# Mutating a minibinder against a DUF1090 protein

The target is a DUF1090 domain-containing protein from Pseudomonadales.

Target sequence: MKIVVAMTLLSLVTGLAHAQESCASKEADILRQLEHAREQGNAGRIGGLETALGKVRAHCTDEVLQTERQEEIDEAREEVREREADLQEALRDGDSKKIEKRERKLAEAREALREILKD

Starting minibinder: NEVKKLYKEIKKKLKSIKKKSRKKQRRLLRKIKRLVKRIQREANSPKEKKLATDVAQDYQTVKFKLFV

The two are predicted to dock like this:
């Protein structure tokens, strides 16, 4: 027998397991966190999460999610460009401690962008 | 100790976030997320782990309130 059936099932599972942030998934996450906050008796956190839930139910759409994600990406890319310029300044100055600090800051900004793109 | 310092720093940054523009709020949330990951890594004792969990949950609550 061929393994064609196994390949087909794997493709379907991979497609279904490909998590994409959606309004439904945000609502579910907020509801889960709200359950934990209620078990803790944390009134402040309960209030904050109830506010967040109301906003998601009233305002979340695919367009809003895409706009928010694009703005987040663009701002993280801008920060990387700023840290690259900072490092170039330090290289021109030749100050080894300044160079080391700016390299760390650049690495942090790149890591933040990488995490955003992975989501 | 380092966990207490991180706890205070995260709480301070979370308190200040409401007054900032949307762009500055996103930048600050990126910093807070990194600090939350760090406090979670460094917390060892049960007391320290409670501090890390507390600020991680506060971070998530604030993030949800500000962004859809």
């Amino acid at each position: 027998m061929k393994i064609v059936v196994a390949m087909t099932l794997l493709s379907l599972v991979t497609g279904l397991a490909h998590a994409q942030e959606s309004c439904a998934s945000k609502e579910a996450d907020i509801l889960r966190q709200l359950e934990h906050a209620r078990e803790q008796g944390n009134a402040g956190r309960i209030g904050g999460l109830e506010t967040a839930l109301g906003k998601v139910r009233a305002h979340c759409t695919d367009e809003v999610l895409q706009t928010e994600r694009q703005e987040e990406i663009d701002e993280a890319r801008e920060e990387v460009r700023e840290r690259e310029a900072d490092l170039q300044e330090a290289l021109r100055d030749g100050d080894s401690k300044k160079i080391e600090k700016r390299e760390r800051k650049l690495a942090e900004a790149r890591e933040a962008l990488r995490e955003i793109l992975k989501d | 100790n380092e966990v207490k310092k991180l706890y205070k720093e995260i709480k301070k940054k979370l308190k200040s976030i409401k007054k900032k523009s949307r762009k500055k709020q996103r930048r600050l949330l990126r910093k807070i997320k990194r600090l939350v990951k760090r406090i979670q890594r460094e917390a060892n004792s049960p007391k320290e782990k409670k501090l890390a969990t507390d600020v991680a949950q506060d971070y998530q609550t604030v993030k949800f309130k500000l962004f859809v």

Every structure and binding effect described here is predicted by computation rather than measured.

## 1. Positions 22, 54 and 57

Mutating the binder's arginine 22 to tyrosine, aspartate 54 to tyrosine and glutamine 57 to glutamate makes the predicted interaction much weaker. Originally, Arg22 forms a salt bridge with target Glu68, Asp54 forms one with target Arg45, and Gln57 hydrogen-bonds to target Gln40 and Arg45. The variant cannot be placed reliably, so lost charge pairing is only a plausible cause. The starting sequence remains the working design.

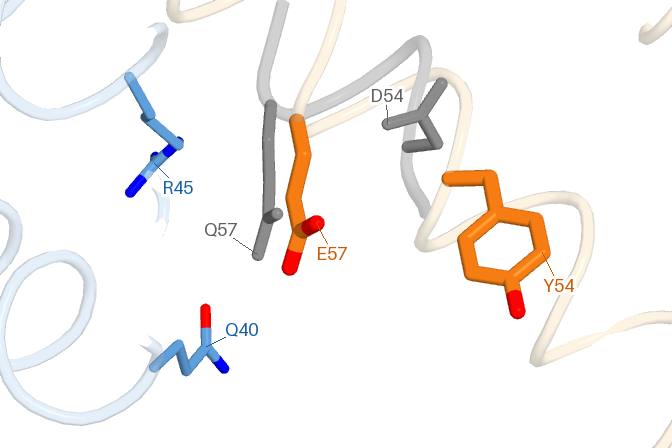
Aspartate 54 to tyrosine and glutamine 57 to glutamate, with old side chains gray, new ones orange, and target Gln40 and Arg45 blue. The close-ups each come from a single predicted structure, whose polar contacts are dashed; the discussion ignores those that don't recur across predictions.

## 2. Position 63

Lysine 63 to arginine, in the binder's third helix, is predicted to favor binding. The lysine has no lasting contact, and the arginine sits near target Lys26, another positive charge, while binder Lys33 loses its salt bridge to target Glu115. These contacts do not explain the gain. Arg63 joins the working design.

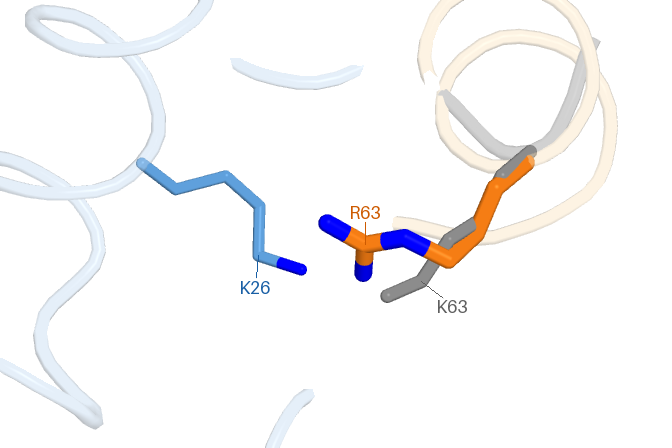
Lysine 63 to arginine beside target Lys26.

## 3. Position 26

Placed in the working design, arginine 26 to tryptophan appears highly favorable to modelled binding. The arginine forms salt bridges with target Glu68, Glu71 and Glu75. The tryptophan instead lies against those residues and Glu72. Glutamate has a nonpolar stem beneath its charged tip, and these stems probably make a good bed for a broad ring. Trp26 is carried forward.

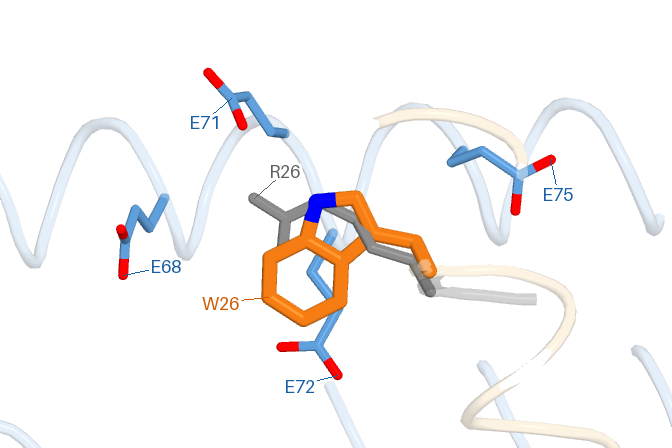
Arginine 26 to tryptophan among target Glu68, Glu71, Glu72 and Glu75.

## 4. Positions 26, 57 and 64

For predicted binding, combining tryptophan 26 to arginine, glutamine 57 to glutamate and phenylalanine 64 to alanine is neither a gain nor a loss. Arg26 pairs with target Glu68 and Glu71, and Glu57 adds a salt bridge to target Arg45. Ala64 gives up the ring's packing against target Lys26, Asp29 and Ile30. Gains and losses may cancel, and nothing is kept.

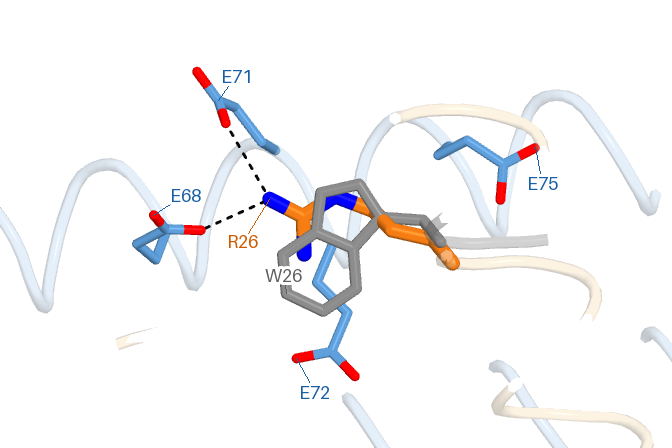
Tryptophan 26 to arginine, with target Glu68, Glu71, Glu72 and Glu75.

## 5. Positions 26, 44 and 57

Relative to the working design, tryptophan 26 to arginine, asparagine 44 to lysine and glutamine 57 to glutamate make the computed interaction much weaker. Arg26 pairs with target Glu71 and Glu75 but covers less than the ring does. Glu57 again pairs with target Arg45, and binder position 44 has no stable partner either way. The contacts do not clearly explain the contrast with variant 4. The set is dropped.

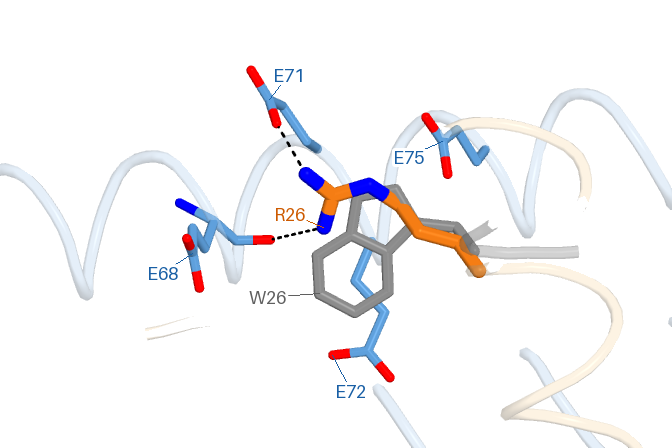
Tryptophan 26 to arginine facing target Glu68, Glu71, Glu72 and Glu75.

## 6. Position 64

Phenylalanine 64 to lysine is predicted to strongly disfavor binding. It removes the ring resting on target Lys26, Asp29 and Ile30, and no trustworthy bound arrangement emerges. Lost packing is unlikely to be the whole story, since variant 4 tolerates alanine here. The working design is unchanged.

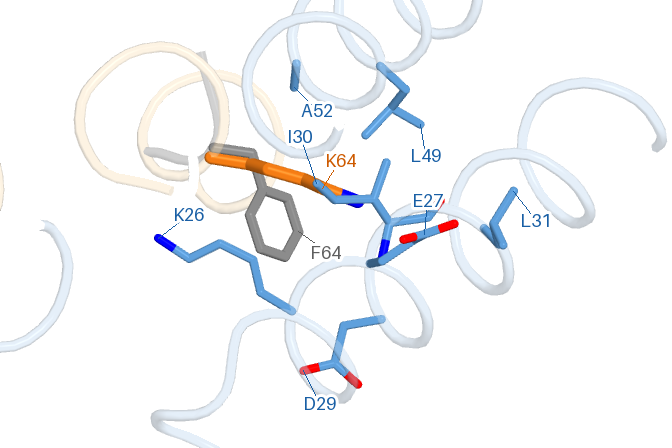
Phenylalanine 64 to lysine, overlaid on the earlier pose near target Lys26, Asp29 and Ile30.

## 7. Positions 53, 64 and 65

Together, threonine 53 to isoleucine, phenylalanine 64 to lysine and lysine 65 to methionine seem favorable to predicted binding. Lys64 now forms a salt bridge with target Asp29 while leaning on Ile30. Met65 retains its predecessor's contact with target Gly48, and position 53 stays out of the interface.

Since Lys64 alone fares badly, one or both companions must change its effect, perhaps by removing the neighboring positive charge or steadying the helix. All three mutations enter the working design.

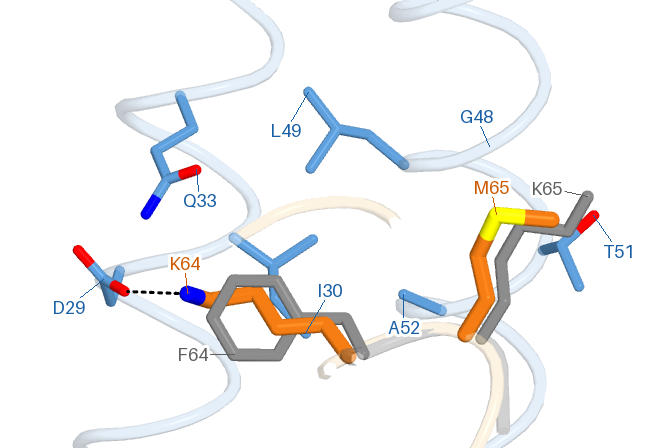
Phenylalanine 64 to lysine and lysine 65 to methionine, with target Asp29, Ile30 and Gly48.

## 8. Position 26

In terms of expected binding, tryptophan 26 to lysine is a large step backward. The ring spans target Glu68, Glu71, Glu72 and Glu75 and hydrogen-bonds to Glu71, whereas lysine offers only a salt bridge to Glu71. Matching the charge apparently cannot replace that coverage here, so Trp26 stays.

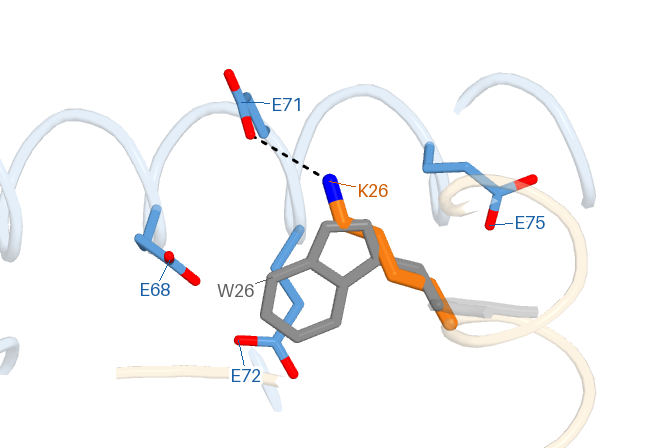
Tryptophan 26 to lysine against target Glu68, Glu71, Glu72 and Glu75.

## 9. Position 37

Lysine 37 to serine leaves the modelled interaction about as strong as the working design's. The salt bridge to target Glu115 disappears, while binder Arg34 gains one with target Glu79. The original pair may be dispensable or simply compensated for. Serine is not adopted.

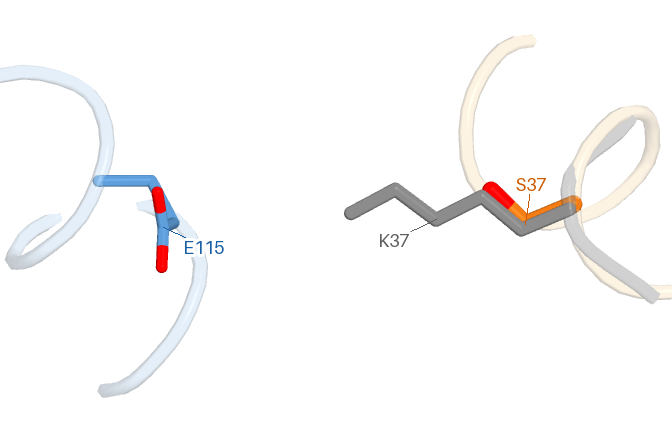
Lysine 37 to serine near target Glu115.

## 10. Position 30

Arginine 30 to isoleucine, in the binder's second helix, has a neutral influence on predicted binding. Salt bridges to target Glu75 and Glu79 are lost, but packing extends from target Glu75 and Ala76 to include Glu72 and Ile116. Nonpolar contact seems a fair trade for charge here. The working design keeps Arg30.

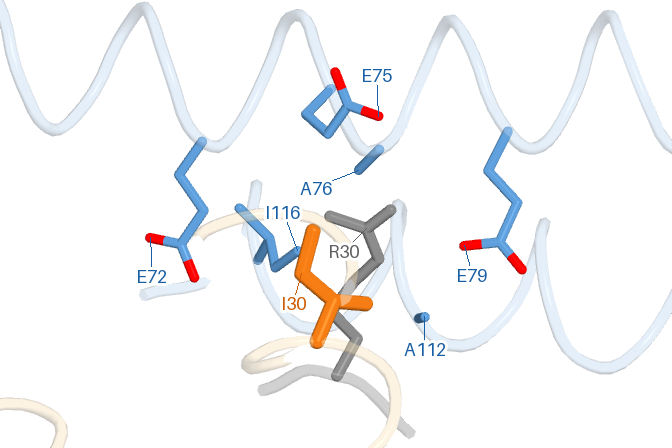
Arginine 30 to isoleucine among target Glu75, Ala76, Glu79 and Ile116.

## 11. Positions 23, 54 and 68

Lysine 23 to aspartate, aspartate 54 to alanine and valine 68 to isoleucine together look very unfavorable to computed binding. No dependable complex is found. Asp23 would face target Glu78, formerly the lysine's partner, with a like charge. Ala54 cannot form a salt bridge with target Arg45, and Ile68 adds bulk near target Cys60 and Val64. Any of these could contribute, and all are discarded.

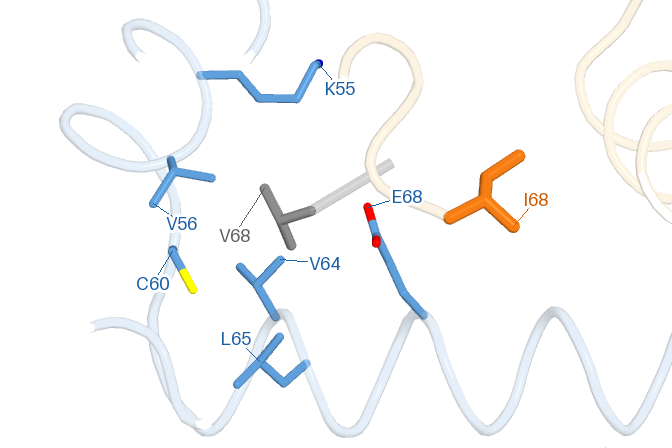
Valine 68 to isoleucine, overlaid on the earlier pose near target Lys55, Cys60 and Val64.

## 12. Position 23

For predicted binding, lysine 23 to arginine is neither an advance nor a setback. The lysine rests on target Glu75 and pairs with Glu78, while the arginine only grazes them. Positive charge near this acidic patch may matter more than an exact pairing. Lys23 remains.

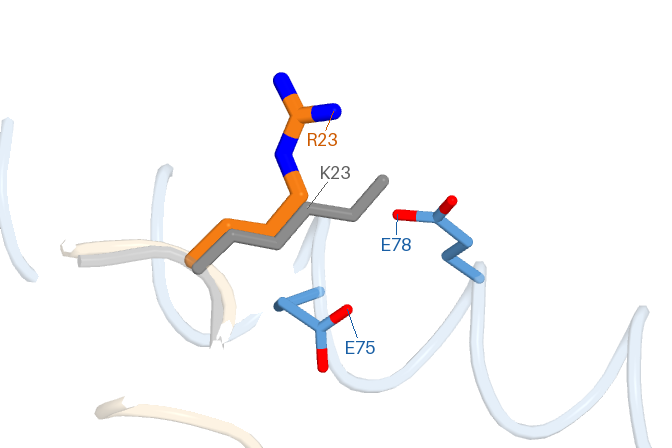
Lysine 23 to arginine beside target Glu75 and Glu78.

## 13. Position 67

Compared with the working design, phenylalanine 67 to tryptophan weakens the predicted interaction. The larger ring keeps contact with target Glu68 and also reaches Val56, Cys60 and Val64. However, binder Trp26 loses its hydrogen bond to target Glu71, and binder Val68 leaves target Lys55. Accommodating the ring may disturb the fit elsewhere, and Phe67 is retained.

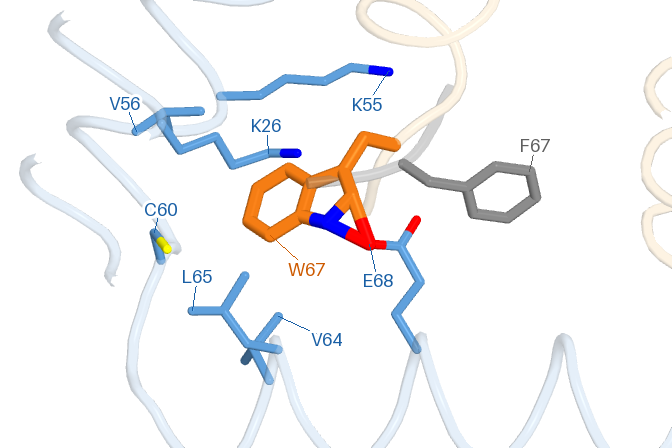
Phenylalanine 67 to tryptophan, with target Val56, Cys60, Val64 and Glu68.

## 14. Positions 64, 65 and 68

Near the binder's C terminus, lysine 64 to asparagine, methionine 65 to tyrosine and valine 68 to tyrosine strongly disfavor modelled binding. Asn64 trades the salt bridge with target Asp29 for a hydrogen bond to target Lys26. Position 65 shifts from target Gly48 to Thr51 and Lys55, and Tyr68 reaches more of the target than valine does. Yet binder Arg22 parts from target Glu68, and binder Thr61 from target Arg45, suggesting that the bulk displaces the helices. The variant is set aside.

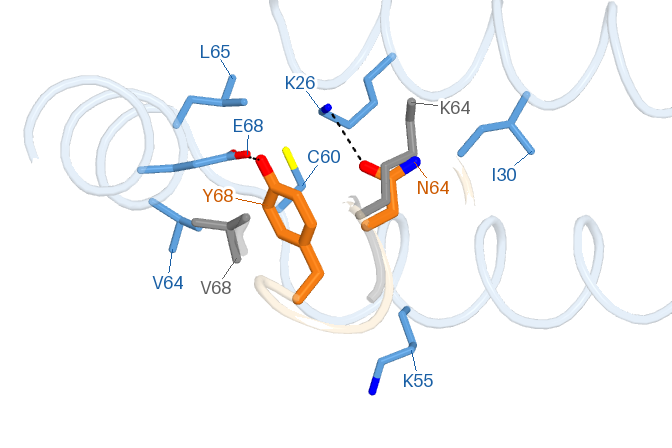
Valine 68 to tyrosine and lysine 64 to asparagine near target Lys26, Lys55 and Glu68, with the old binder overlaid on the new pose.

## 15. Position 66

Leucine 66 to phenylalanine seems inconsequential for predicted binding. Leucine only brushes target Lys55, and phenylalanine skims both it and target Glu68. The position is probably too peripheral for a ring to help, and Leu66 stays.

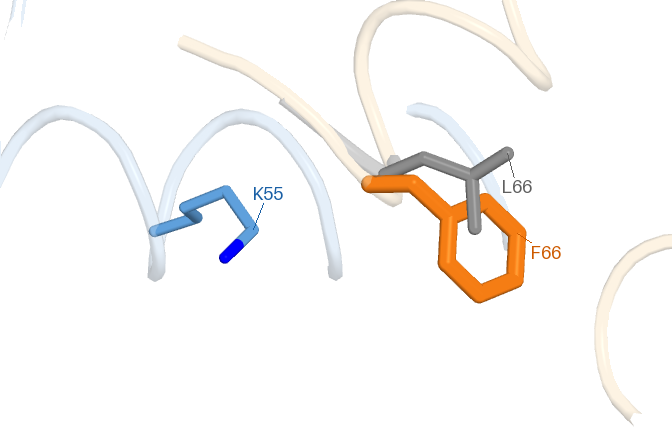
Leucine 66 to phenylalanine near target Lys55.

## 16. Position 27

In computed binding, arginine 27 to tyrosine comes out level with the working design. Tyrosine still lies against target Glu79 but forfeits salt bridges to Glu75 and Glu82. Relief of repulsion from target Arg83, plus a new pairing of binder Lys31 with target Glu79, may offset that. The mutation is not kept.

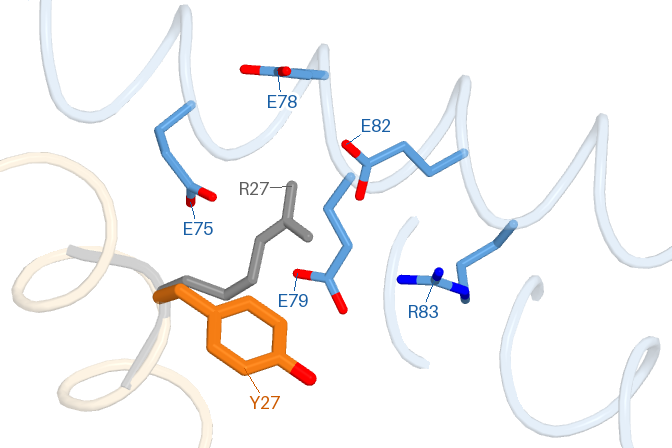
Arginine 27 to tyrosine among target Glu75, Glu79, Glu82 and Arg83.

## 17. Position 61

Threonine 61 to methionine makes the expected interaction neither stronger nor weaker. Both side chains sit against target Arg45, Gly48 and Leu49, so the extra length apparently finds nothing more to grip. Thr61 remains.

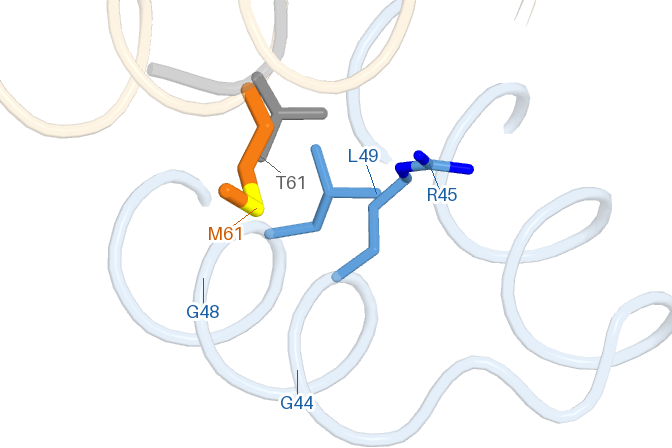
Threonine 61 to methionine against target Arg45, Gly48 and Leu49.

## 18. Positions 54, 57 and 65

Along the binder's third helix, aspartate 54 to valine, glutamine 57 to tyrosine and methionine 65 to histidine are predicted to sharply disfavor binding. They replace polar partners of target Arg45 and the side chain covering target Gly48. The variant's placement is uncertain, so disruption around Arg45 is only an inference. None is carried forward.

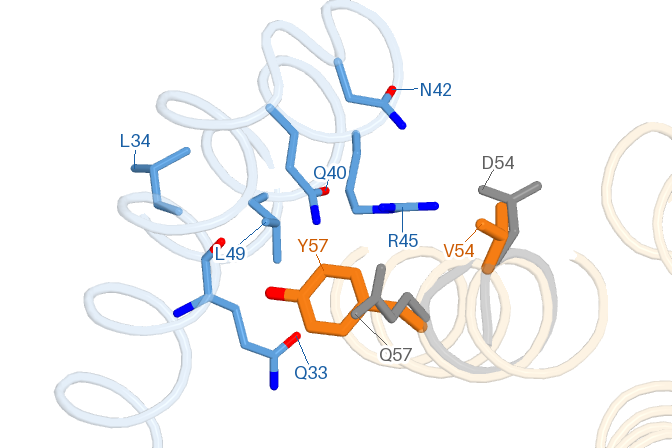
Aspartate 54 to valine and glutamine 57 to tyrosine, overlaid on the earlier pose near target Gln40 and Arg45.

## 19. Positions 56, 58 and 64

Alanine 56 to phenylalanine, aspartate 58 to glycine and lysine 64 to glutamine together appear to matter little for predicted binding. Position 56 makes no consistent contact, and Gln64 hydrogen-bonds to target Gln33 instead of pairing with Asp29. Target Arg45 loses its salt bridges to binder positions 54 and 58 but gains a hydrogen bond from binder Thr61. Why this costs so little is unclear. The working design stands.

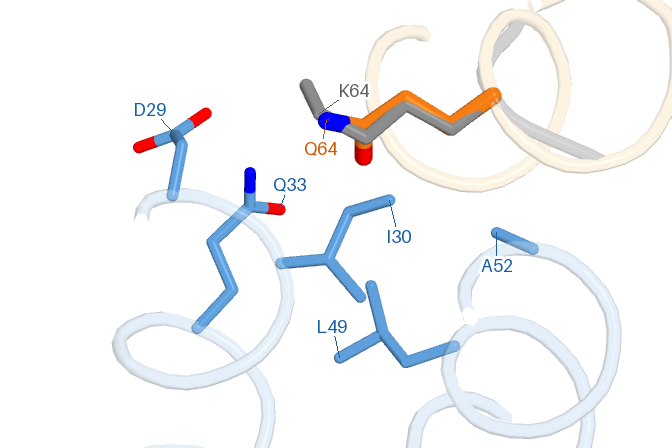
Lysine 64 to glutamine, with target Asp29, Ile30 and Gln33.

## The final design

The best design is variant 7, predicted to bind far better than the start. It carries Trp26, Ile53, Arg63, Lys64 and Met65.

Final sequence: NEVKKLYKEIKKKLKSIKKKSRKKQWRLLRKIKRLVKRIQREANSPKEKKLAIDVAQDYQTVRKMLFV

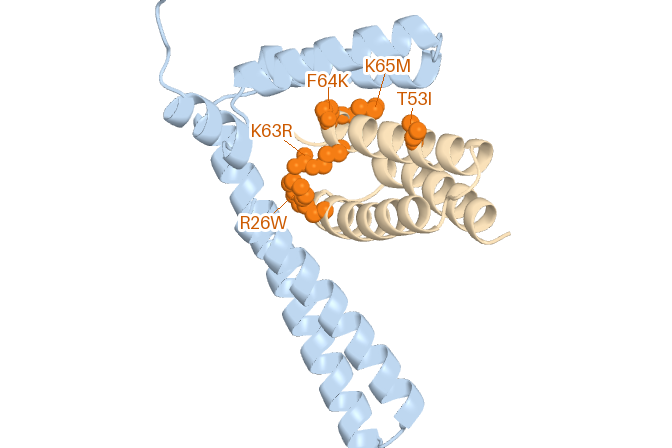
The final complex, with the target pale blue, the binder pale orange and side chains that differ from the start as orange spheres.

## What this target wants

Against the target's acidic stretch from Glu68 to Glu82, the predictions favor tryptophan at binder position 26, flanked by positive side chains at 22, 23, 27 and 30. That ring gives the largest isolated gain, although one combination absorbs its loss. Individual charges are negotiable: Tyr27, Ile30 and, farther along, Ser37 are each tolerated.

Around target Arg45, the predictions favor keeping binder Asp54, Gln57 and Asp58, with threonine or methionine at 61. Every variant replacing Asp54 fares much worse, but none isolates it, and variant 19 tolerates losing both its contacts and Asp58.

Toward the binder's end, they favor Arg63, and Lys64 facing target Asp29 when accompanied by Ile53 and Met65. Nonpolar Phe67 and Val68 complete the interface. They argue against introducing Lys64 alone, putting lysine at 26, or enlarging 67 to tryptophan, and they suggest caution with bulk at 65 and 68, where touching more of the target need not improve predicted binding.